# A nanobody against a bacterial DUF3568 family protein

Target, a bacterial DUF3568 family protein or one domain of it: MKRSTRYLLSIACSFFFLFTAGCNTAVMMGDRTVGVKSGKFFYTDGTLKTDYAASFEKTWRAAEKALHNMNAVVMETEKKISSGTWRAHMEGEDVKITVEYLEPEITTVAVRVGLTGNNLASRLIHDRIRDALVHLQ

Starting nanobody, numbered sequentially like the target: QVQLVESGGGLVQAGGSLRLSCAASGFTFSYNTFAWYRQAPGKEREWVAAIIGGGGITKYADSVKGRFTISRDNAKNTVYLQMNSLKPEDTAVYYCYVKLDDRYWGQGTQVTVSA

Co-folded model of the target and the binder:
């Protein structure tokens, strides 16, 4: 993993690895670790996408909780029966989260941060969505 | 071009086994979630199983849990459905499915389970 995540680890006291030094309550918060699993991440055209092993409704609520926990200001919400979009502002950037039913108990989430996209910021949002999914079980 | 090609269907006695294959081409296989659906004559197409991209995370319809196993081989760009303890009610055309920007279906393979 040599993506933009390494930038943030250098800048902020290793925000995910602080638990190994006793700073955080969770040791590892990757896409494979805490009881709700996702597929591999696919980044294209500024959008970071993966499939979560969770229902559309739970994943929709998890996206909302993630935005609130990150102090995002929700600007727009569009929810349909099996798809929807969160648009928010966070730390000077526009955030778009698209949530879409894929199969029973499998949901696609796509995250875009900023006009041209930001892989690292989008991954942080995905990590918060996964954390929220764990708590909604 | 996106292509899904099923194979492995046929006639089998109740209690028997069959393995379906779905060869995929024209897109990046390893990131995508695949599903099997089936359609019996006069009935609506129903979901059978799915396997999440990049891993072995699987989901099954209640009617097939414990009897069917979905799997994938990323090196061969192929999804499998191992069907054990087959029942006459499993008789259907089985379709491989992937959603990219659009929805893509194979042409299907017939499975017939005789009493």
């Amino acid at each position: 993993m040599k993506r933009s995540t390494r930038y943030l680890l250098s800048i902020a006291c290793s925000f995910f690895f602080l638990f190994t030094a006793g700073c955080n309550t969770a040791v590892m918060m990757g896409d494979r670790t805490v009881g709700v699993k996702s597929g591999k991440f696919f980044y294209t055209d500024g959008t970071l996408k993966t499939d979560y092993a969770a229902s559309f409704e739970k994943t929709w609520r998890a996206a909302e909780k993630a935005l609130h926990n990150m102090n995002a200001v929700v600007m727009e919400t569009e929810k349909k029966i099996s798809s929807g979009t969160w648009r928010a502002h966070m730390e000077g950037e526009d955030v778009k989260i698209t949530v879409e039913y894929l199969e029973p108990e499998i949901t696609t989430v796509a995250v875009r941060v900023g006009l041209t996209g930001n892989n690292l910021a989008s991954r942080l949002i995905h990590d918060r969505i996964r954390d929220a999914l764990v708590h909604l079980q | 071009q996106v292509q899904l090609v099923e194979s492995g269907g046929g006639l089998v006695q109740a209690g028997g086994s069959l393995r379906l294959s779905c060869a995929a081409s024209g897109f990046t296989f390893s990131y995508n979630t695949f599903a099997w659906y089936r359609q019996a004559p006069g009935k609506e197409r129903e979901w059978v199983a799915a396997i999440i991209g990049g891993g072995g995370i699987t989901k099954y319809a209640d009617s097939v849990k414990g009897r069917f196993t979905i799997s994938r081989d990323n090196a061969k760009n192929t999804v499998y459905l191992q069907m054990n303890s087959l029942k006459p009610e499993d008789t259907a055309v089985y379709y491989c499915y992937v959603k990219l920007d659009d929805r893509y279906w194979g042409q299907g393979t017939q499975v017939t389970v005789s009493a």

The site on the target comprised the strand residues F42, D51, E100, L102, E103 and I106, together with the loop residues K37 to K40, A53, P104 and E105. The nanobody met it with all three complementarity-determining regions (CDRs) and part of its framework.

Nothing here was measured: the structures were predicted, and every effect on binding was a computational judgment of the modelled interface. Each variant was made from, and compared with, the best design so far, called the incumbent. All changes were in the binder, and residues are the binder's unless marked as the target's.

## CDR2 and the target's K40 loop

The pair I52V and G54R, both in CDR2, was strongly disfavored by the calculation. I52 had rested against target A53 and I106, and G54 had grazed target K40, but the variant could not be placed reliably. A shorter side chain at 52 may have left a gap, or the arginine may have been repelled by the lysine.

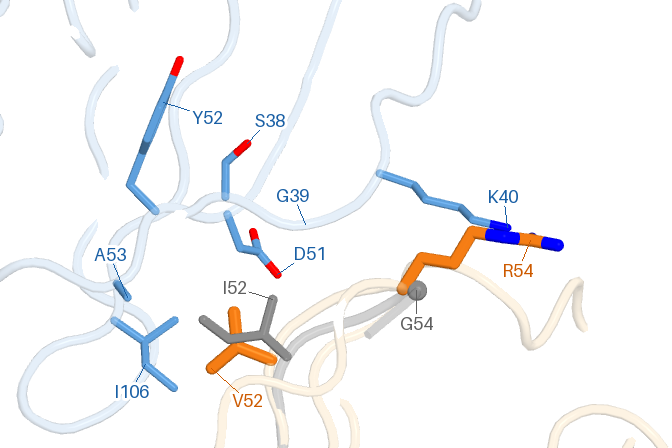
I52V and G54R laid onto the earlier pose near target K40, A53 and I106, with old side chains gray, new ones orange and target residues blue. The close-ups each come from a single predicted structure, whose polar contacts are dashed; only those that persist from model to model count as bonds in the text.

G53N with G54D was predicted to improve binding, and this variant became the incumbent. G53 had formed a backbone-to-backbone hydrogen bond with target K40. N53 also bonded to that backbone, while D54 lay more fully against K40 than the glycine had. An acid beside a lysine is plausibly helpful, although no salt bridge appeared and neither change could be credited alone.

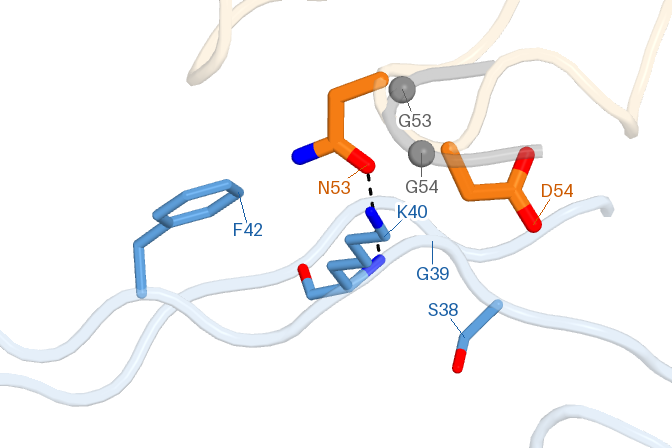
G53N and G54D beside target S38, G39, K40 and F42.

Combining N53V with the CDR3 change Y97H reduced predicted binding. Valine touched target K40 and F42 but gave up the hydrogen bond to the K40 backbone. Histidine hydrogen-bonded to target E103, against which the tyrosine had lain, and binder R103 gained a bond to the backbone of target L102. These gains apparently did not repay what was lost.

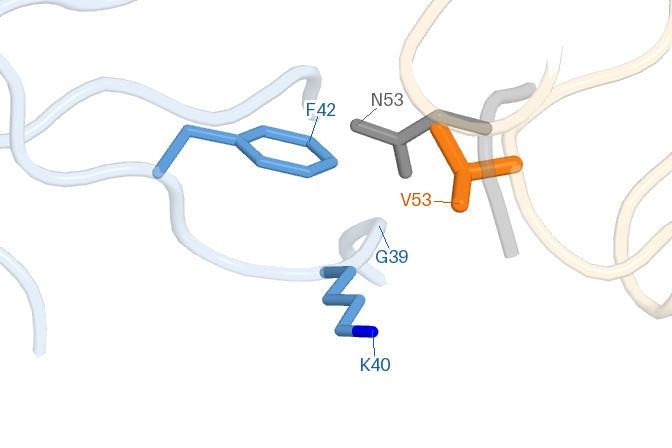
N53V beside target G39, K40 and F42.

## The target's E100 to E103 strand and the CDR1 edge

With Y97L alone, the nanobody was less likely to bind, by the model. Leucine scarcely reached target E103, and a new salt bridge from binder R103 to that glutamate did not compensate. The broad tyrosine ring seemed to cover E103 in a way that the smaller side chain could not.

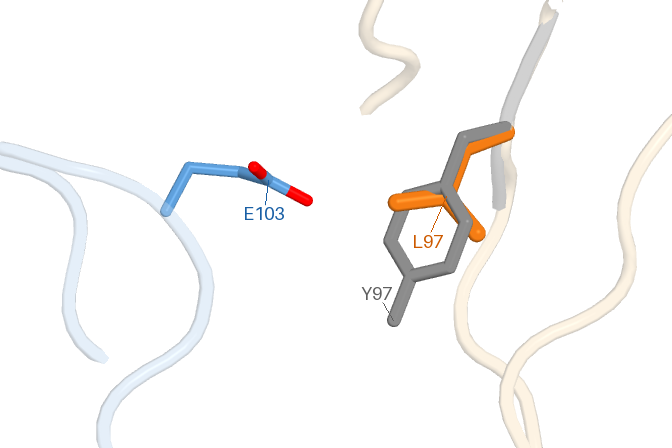
Y97L near target E103, with the old binder laid onto the new pose.

S30R, in CDR1, was predicted to impair binding. Serine and arginine alike made only glancing contact with target F42, so the contacts did not explain the decline.

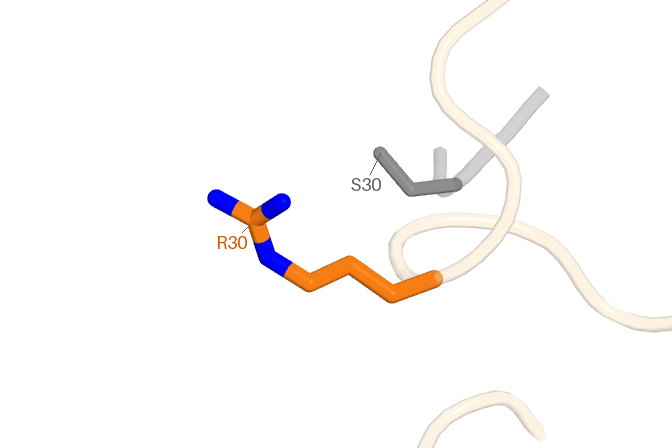
S30R, with no target residue close enough to be drawn.

Predicted binding fell sharply with K99F in CDR3. K99 had formed a salt bridge with target E100 while lying against target L102, and without it the model found no dependable arrangement. Lysine offers both a hydrocarbon stem and a charged tip, and phenylalanine presumably could not replace the charge.

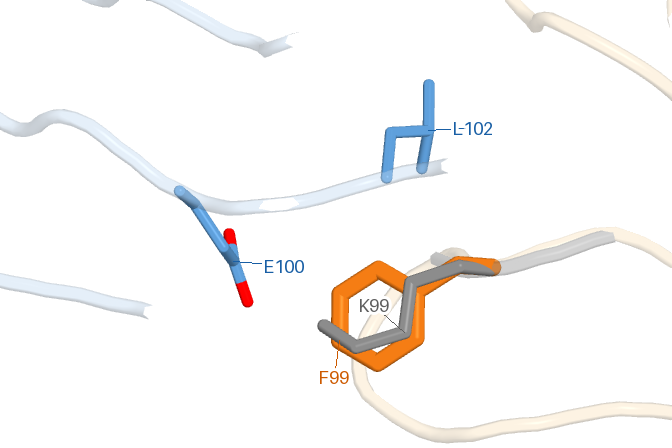
K99F laid onto the earlier pose, near target E100 and L102.

The Y97W variant was predicted to bind much more weakly. Tryptophan met target L102 instead of E103, and the whole nanobody shifted. A35 and A50 lost target E103 and T33 lost target L102, while G26 and T28 picked up contacts at target V27, M28 and G30, outside the original site. The double ring was probably too bulky for the tyrosine's place.

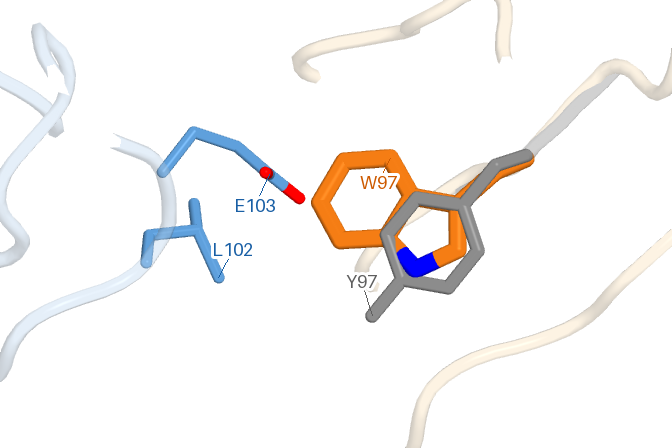
Y97W near target L102 and E103, with the old binder laid onto the new pose.

A35N, in CDR1, made binding far less likely, by the model. The alanine's methyl group had sat directly against target E103, and with asparagine the placement of the binder became uncertain. Asparagine can hydrogen-bond to glutamate, but there was probably no room for it here.

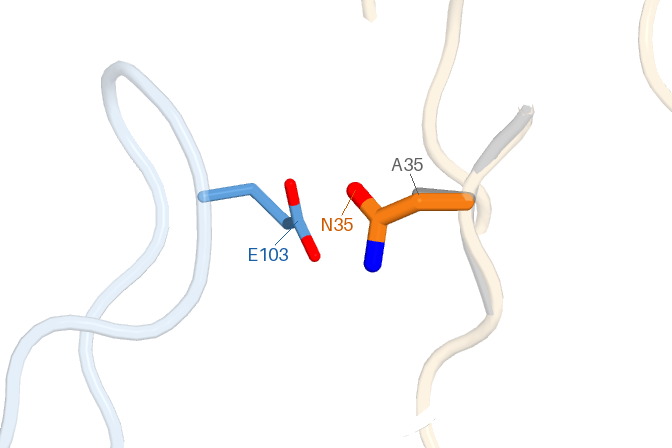
A35N laid onto the earlier pose, near target E103.

## CDR1 and CDR2 around target F42 and D51

The calculation favored I52L, which was carried forward. Isoleucine had touched target A53 and I106; leucine kept I106 and exchanged A53 for target S38 and D51. Neighboring N53 also settled against target K40. Leucine branches farther from the backbone than isoleucine or valine, a shape that may have fitted this space better.

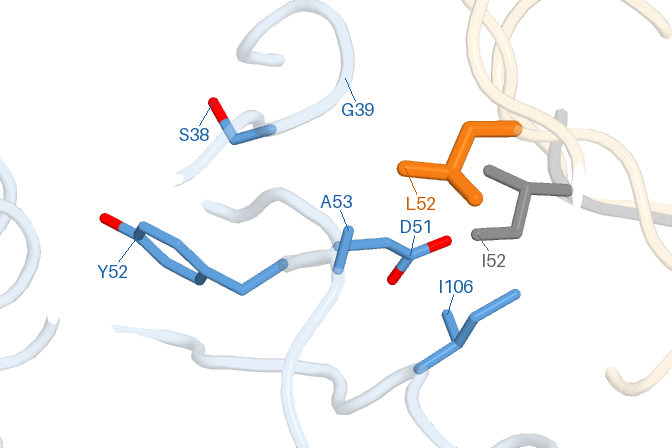
I52L among target S38, D51, A53 and I106.

S30E together with N53R greatly reduced predicted binding. S30 had been peripheral, whereas N53 had lain against target G39 and K40 and bonded to the K40 backbone. No trustworthy complex emerged. A long cation beside the lysine was a plausible cause, although the glutamate could not be excluded.

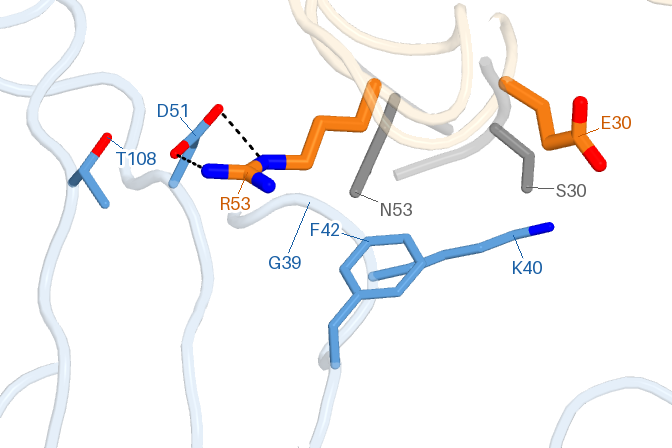
S30E and N53R near target G39, K40, F42 and D51.

A variant carrying N32Y in CDR1 and L100A in CDR3 was predicted to bind more tightly and became the incumbent. Neither original residue had made steady contact with the target. Afterwards Y32 only brushed target F42, and A100 still made no steady contact. The contacts therefore explained little, and an effect on the binder's own loop shapes remained a conjecture.

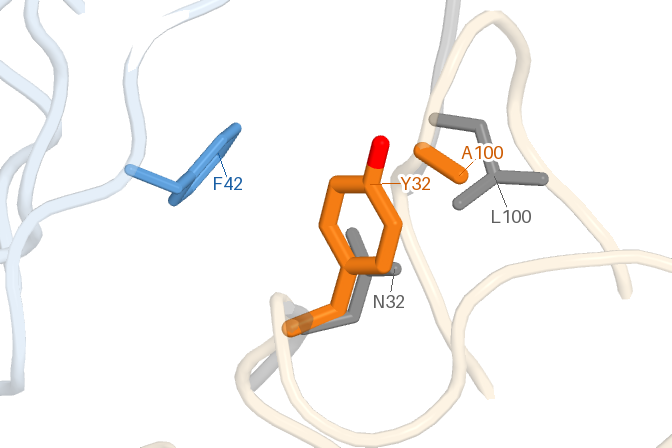
N32Y and L100A, with target F42.

Y31I, in CDR1, left predicted binding essentially unchanged, and the incumbent was retained. Isoleucine leaned on target F42 as tyrosine had, suggesting that a nonpolar surface sufficed there without a ring or hydroxyl.

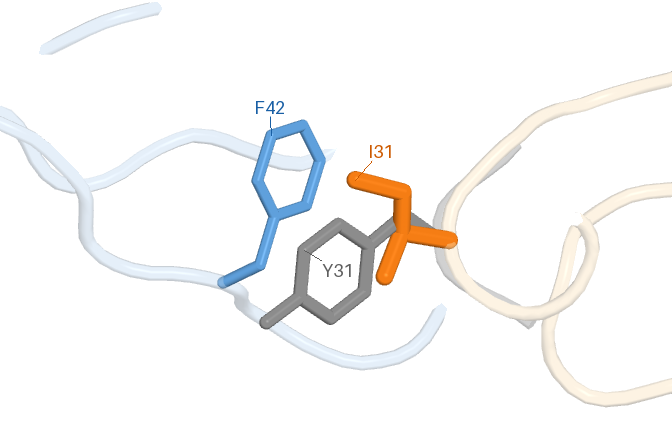
Y31I beside target F42.

T33H, also in CDR1, was predicted to impair binding severely. Threonine had hydrogen-bonded to target D51 and touched target L102, a dual role that suits a small side chain bearing a hydroxyl and a methyl. The histidine variant had no convincing docked position, perhaps because its ring could not fit between these partners.

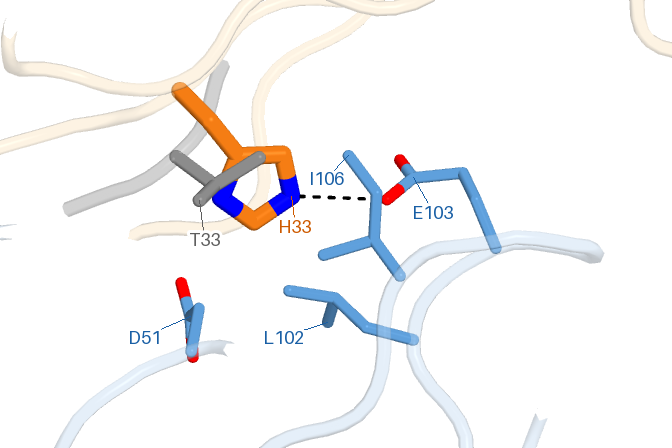
T33H near target D51, L102, E103 and I106.

## CDR3 and the rim of the site

Y31F with Y97K was heavily disfavored by the calculation. F31 preserved the contact with target F42, but K97 made no steady contact with the target, and the salt bridge from K99 to target E100 disappeared. Since position 31 had tolerated isoleucine, Y97K was the likelier cause. An opposite charge near target E103 did not guarantee a pairing.

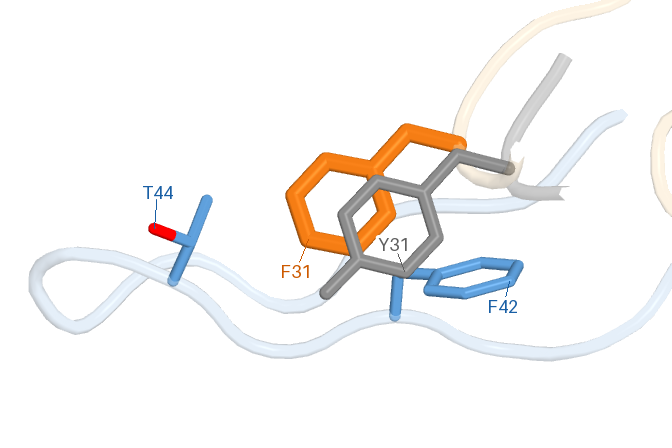
Y31F beside target F42 and T44.

The CDR2 changes I57E and K59R were predicted to weaken binding. Position 57 kept target K37 and traded target S38 for A53, with no salt bridge forming. R59 retained the lysine's contacts with target E105 and I106 and added a hydrogen bond to the backbone of target A53. T33 reached target I106, but L52 lost target D51 and N53 lay less closely against target K40, so a disturbed CDR2 fit may have outweighed the gains.

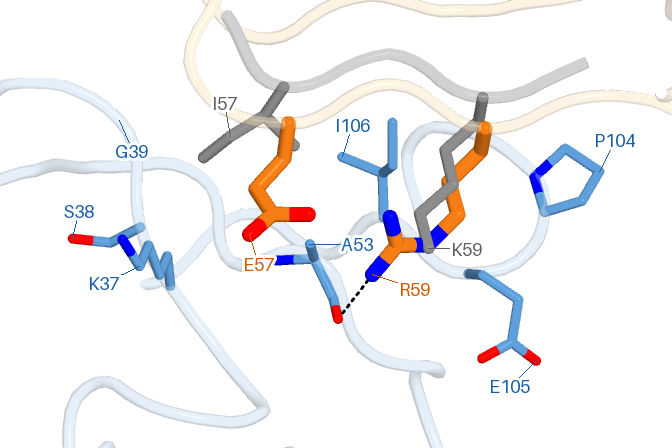
I57E and K59R among target K37, S38, A53, E105 and I106.

D54V paired with Y97H was less likely to bind than the incumbent, by the model. Valine made fuller contact with target G39 and K40, which D54 by then only skimmed, and H97 again hydrogen-bonded to target E103. Binder R103 bonded to the backbone of target Y101 and L102, and K59 reached target A53, while I57 lost target S38. Both histidine variants had thus added polar contacts without benefit, although Y97H was never tested alone.

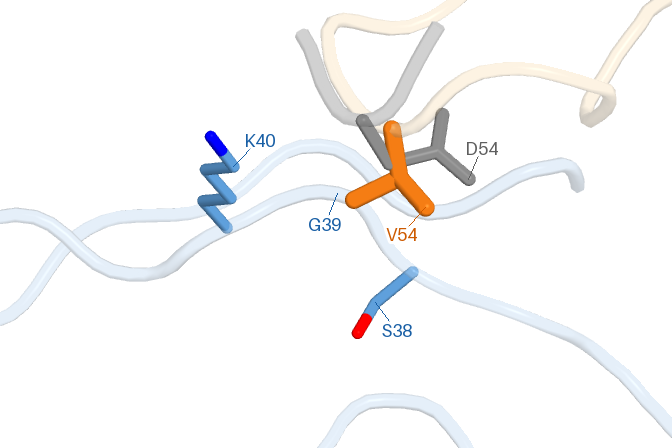
D54V beside target S38, G39 and K40.

Predicted binding was much reduced by Y97Q with K99L, and the model could not settle on a complex. These changes removed both the ring against target E103 and the charge paired with target E100. Either loss might have been enough, given the earlier single changes at these positions.

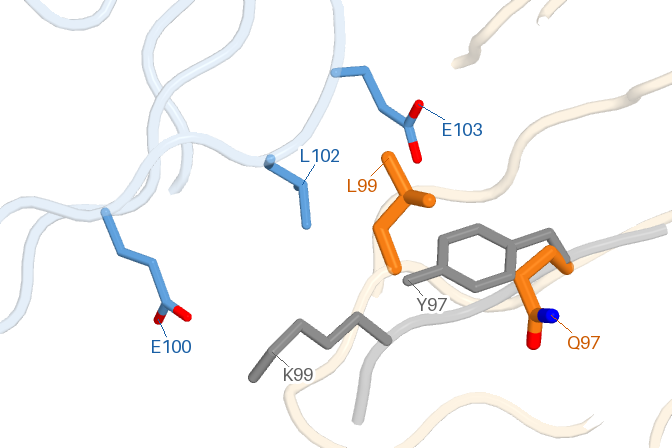
Y97Q and K99L laid onto the earlier pose, near target E100, L102 and E103.

Y97G was predicted to bind far more weakly. Glycine had no side chain to put against target E103, and N53 lost its contact with target G39. As with Y97L, binder R103 formed a salt bridge with target E103, here adding a bond to the backbone of target L102, but it again appeared a poor substitute for the tyrosine.

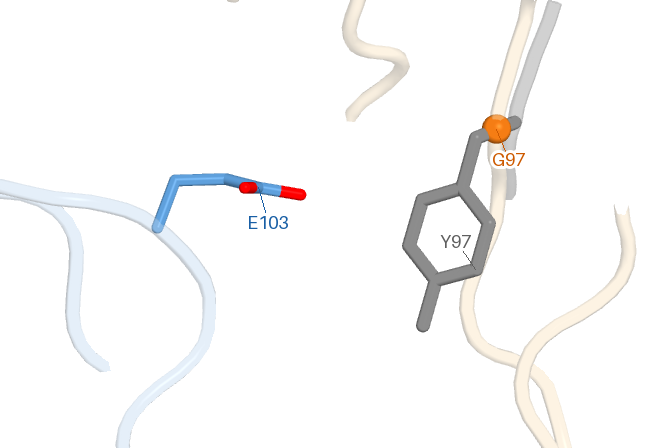
Y97G near target E103.

## The interface as a whole

The best design combined N32Y, I52L, G53N, G54D and L100A. Its interface was modelled with confidence, and it was far more likely to bind than the starting nanobody, by the model.

Final sequence: QVQLVESGGGLVQAGGSLRLSCAASGFTFSYYTFAWYRQAPGKEREWVAAILNDGGITKYADSVKGRFTISRDNAKNTVYLQMNSLKPEDTAVYYCYVKADDRYWGQGTQVTVSA

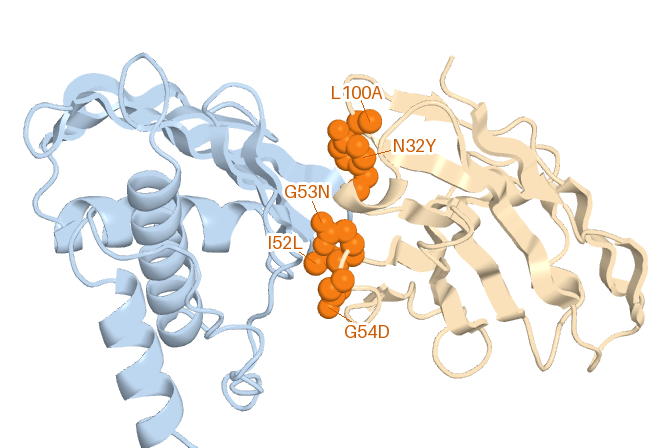
The final complex, with the target pale blue, the binder pale orange and side chains that differ from the start as orange spheres.

The predictions favored a close enclosure of target E103, with a small alanine at 35 and tyrosine at 97; every variant that replaced either fared worse. Y37 hydrogen-bonded to the same glutamate, A50 touched it and W47 lay against target P104, though these three were never varied. Alongside, the calculation preferred lysine at 99 to pair with target E100, and a compact threonine at 33 to span target D51 and L102.

In CDR2, the favored design had leucine at 52 against target I106, asparagine at 53 bonded to the backbone of target K40, and aspartate at 54, with I57 and K59 retained. Position 31 accepted either tyrosine or isoleucine against target F42, while Y32 and A100 were favored only as a pair.

The predictions argued against added bulk at 33, 35 or 97, loss of the charge at 99 and arginine at 30, and less certainly against arginine near target K40. New hydrogen bonds or salt bridges did not improve predicted binding when they came at the expense of the existing fit around target E103.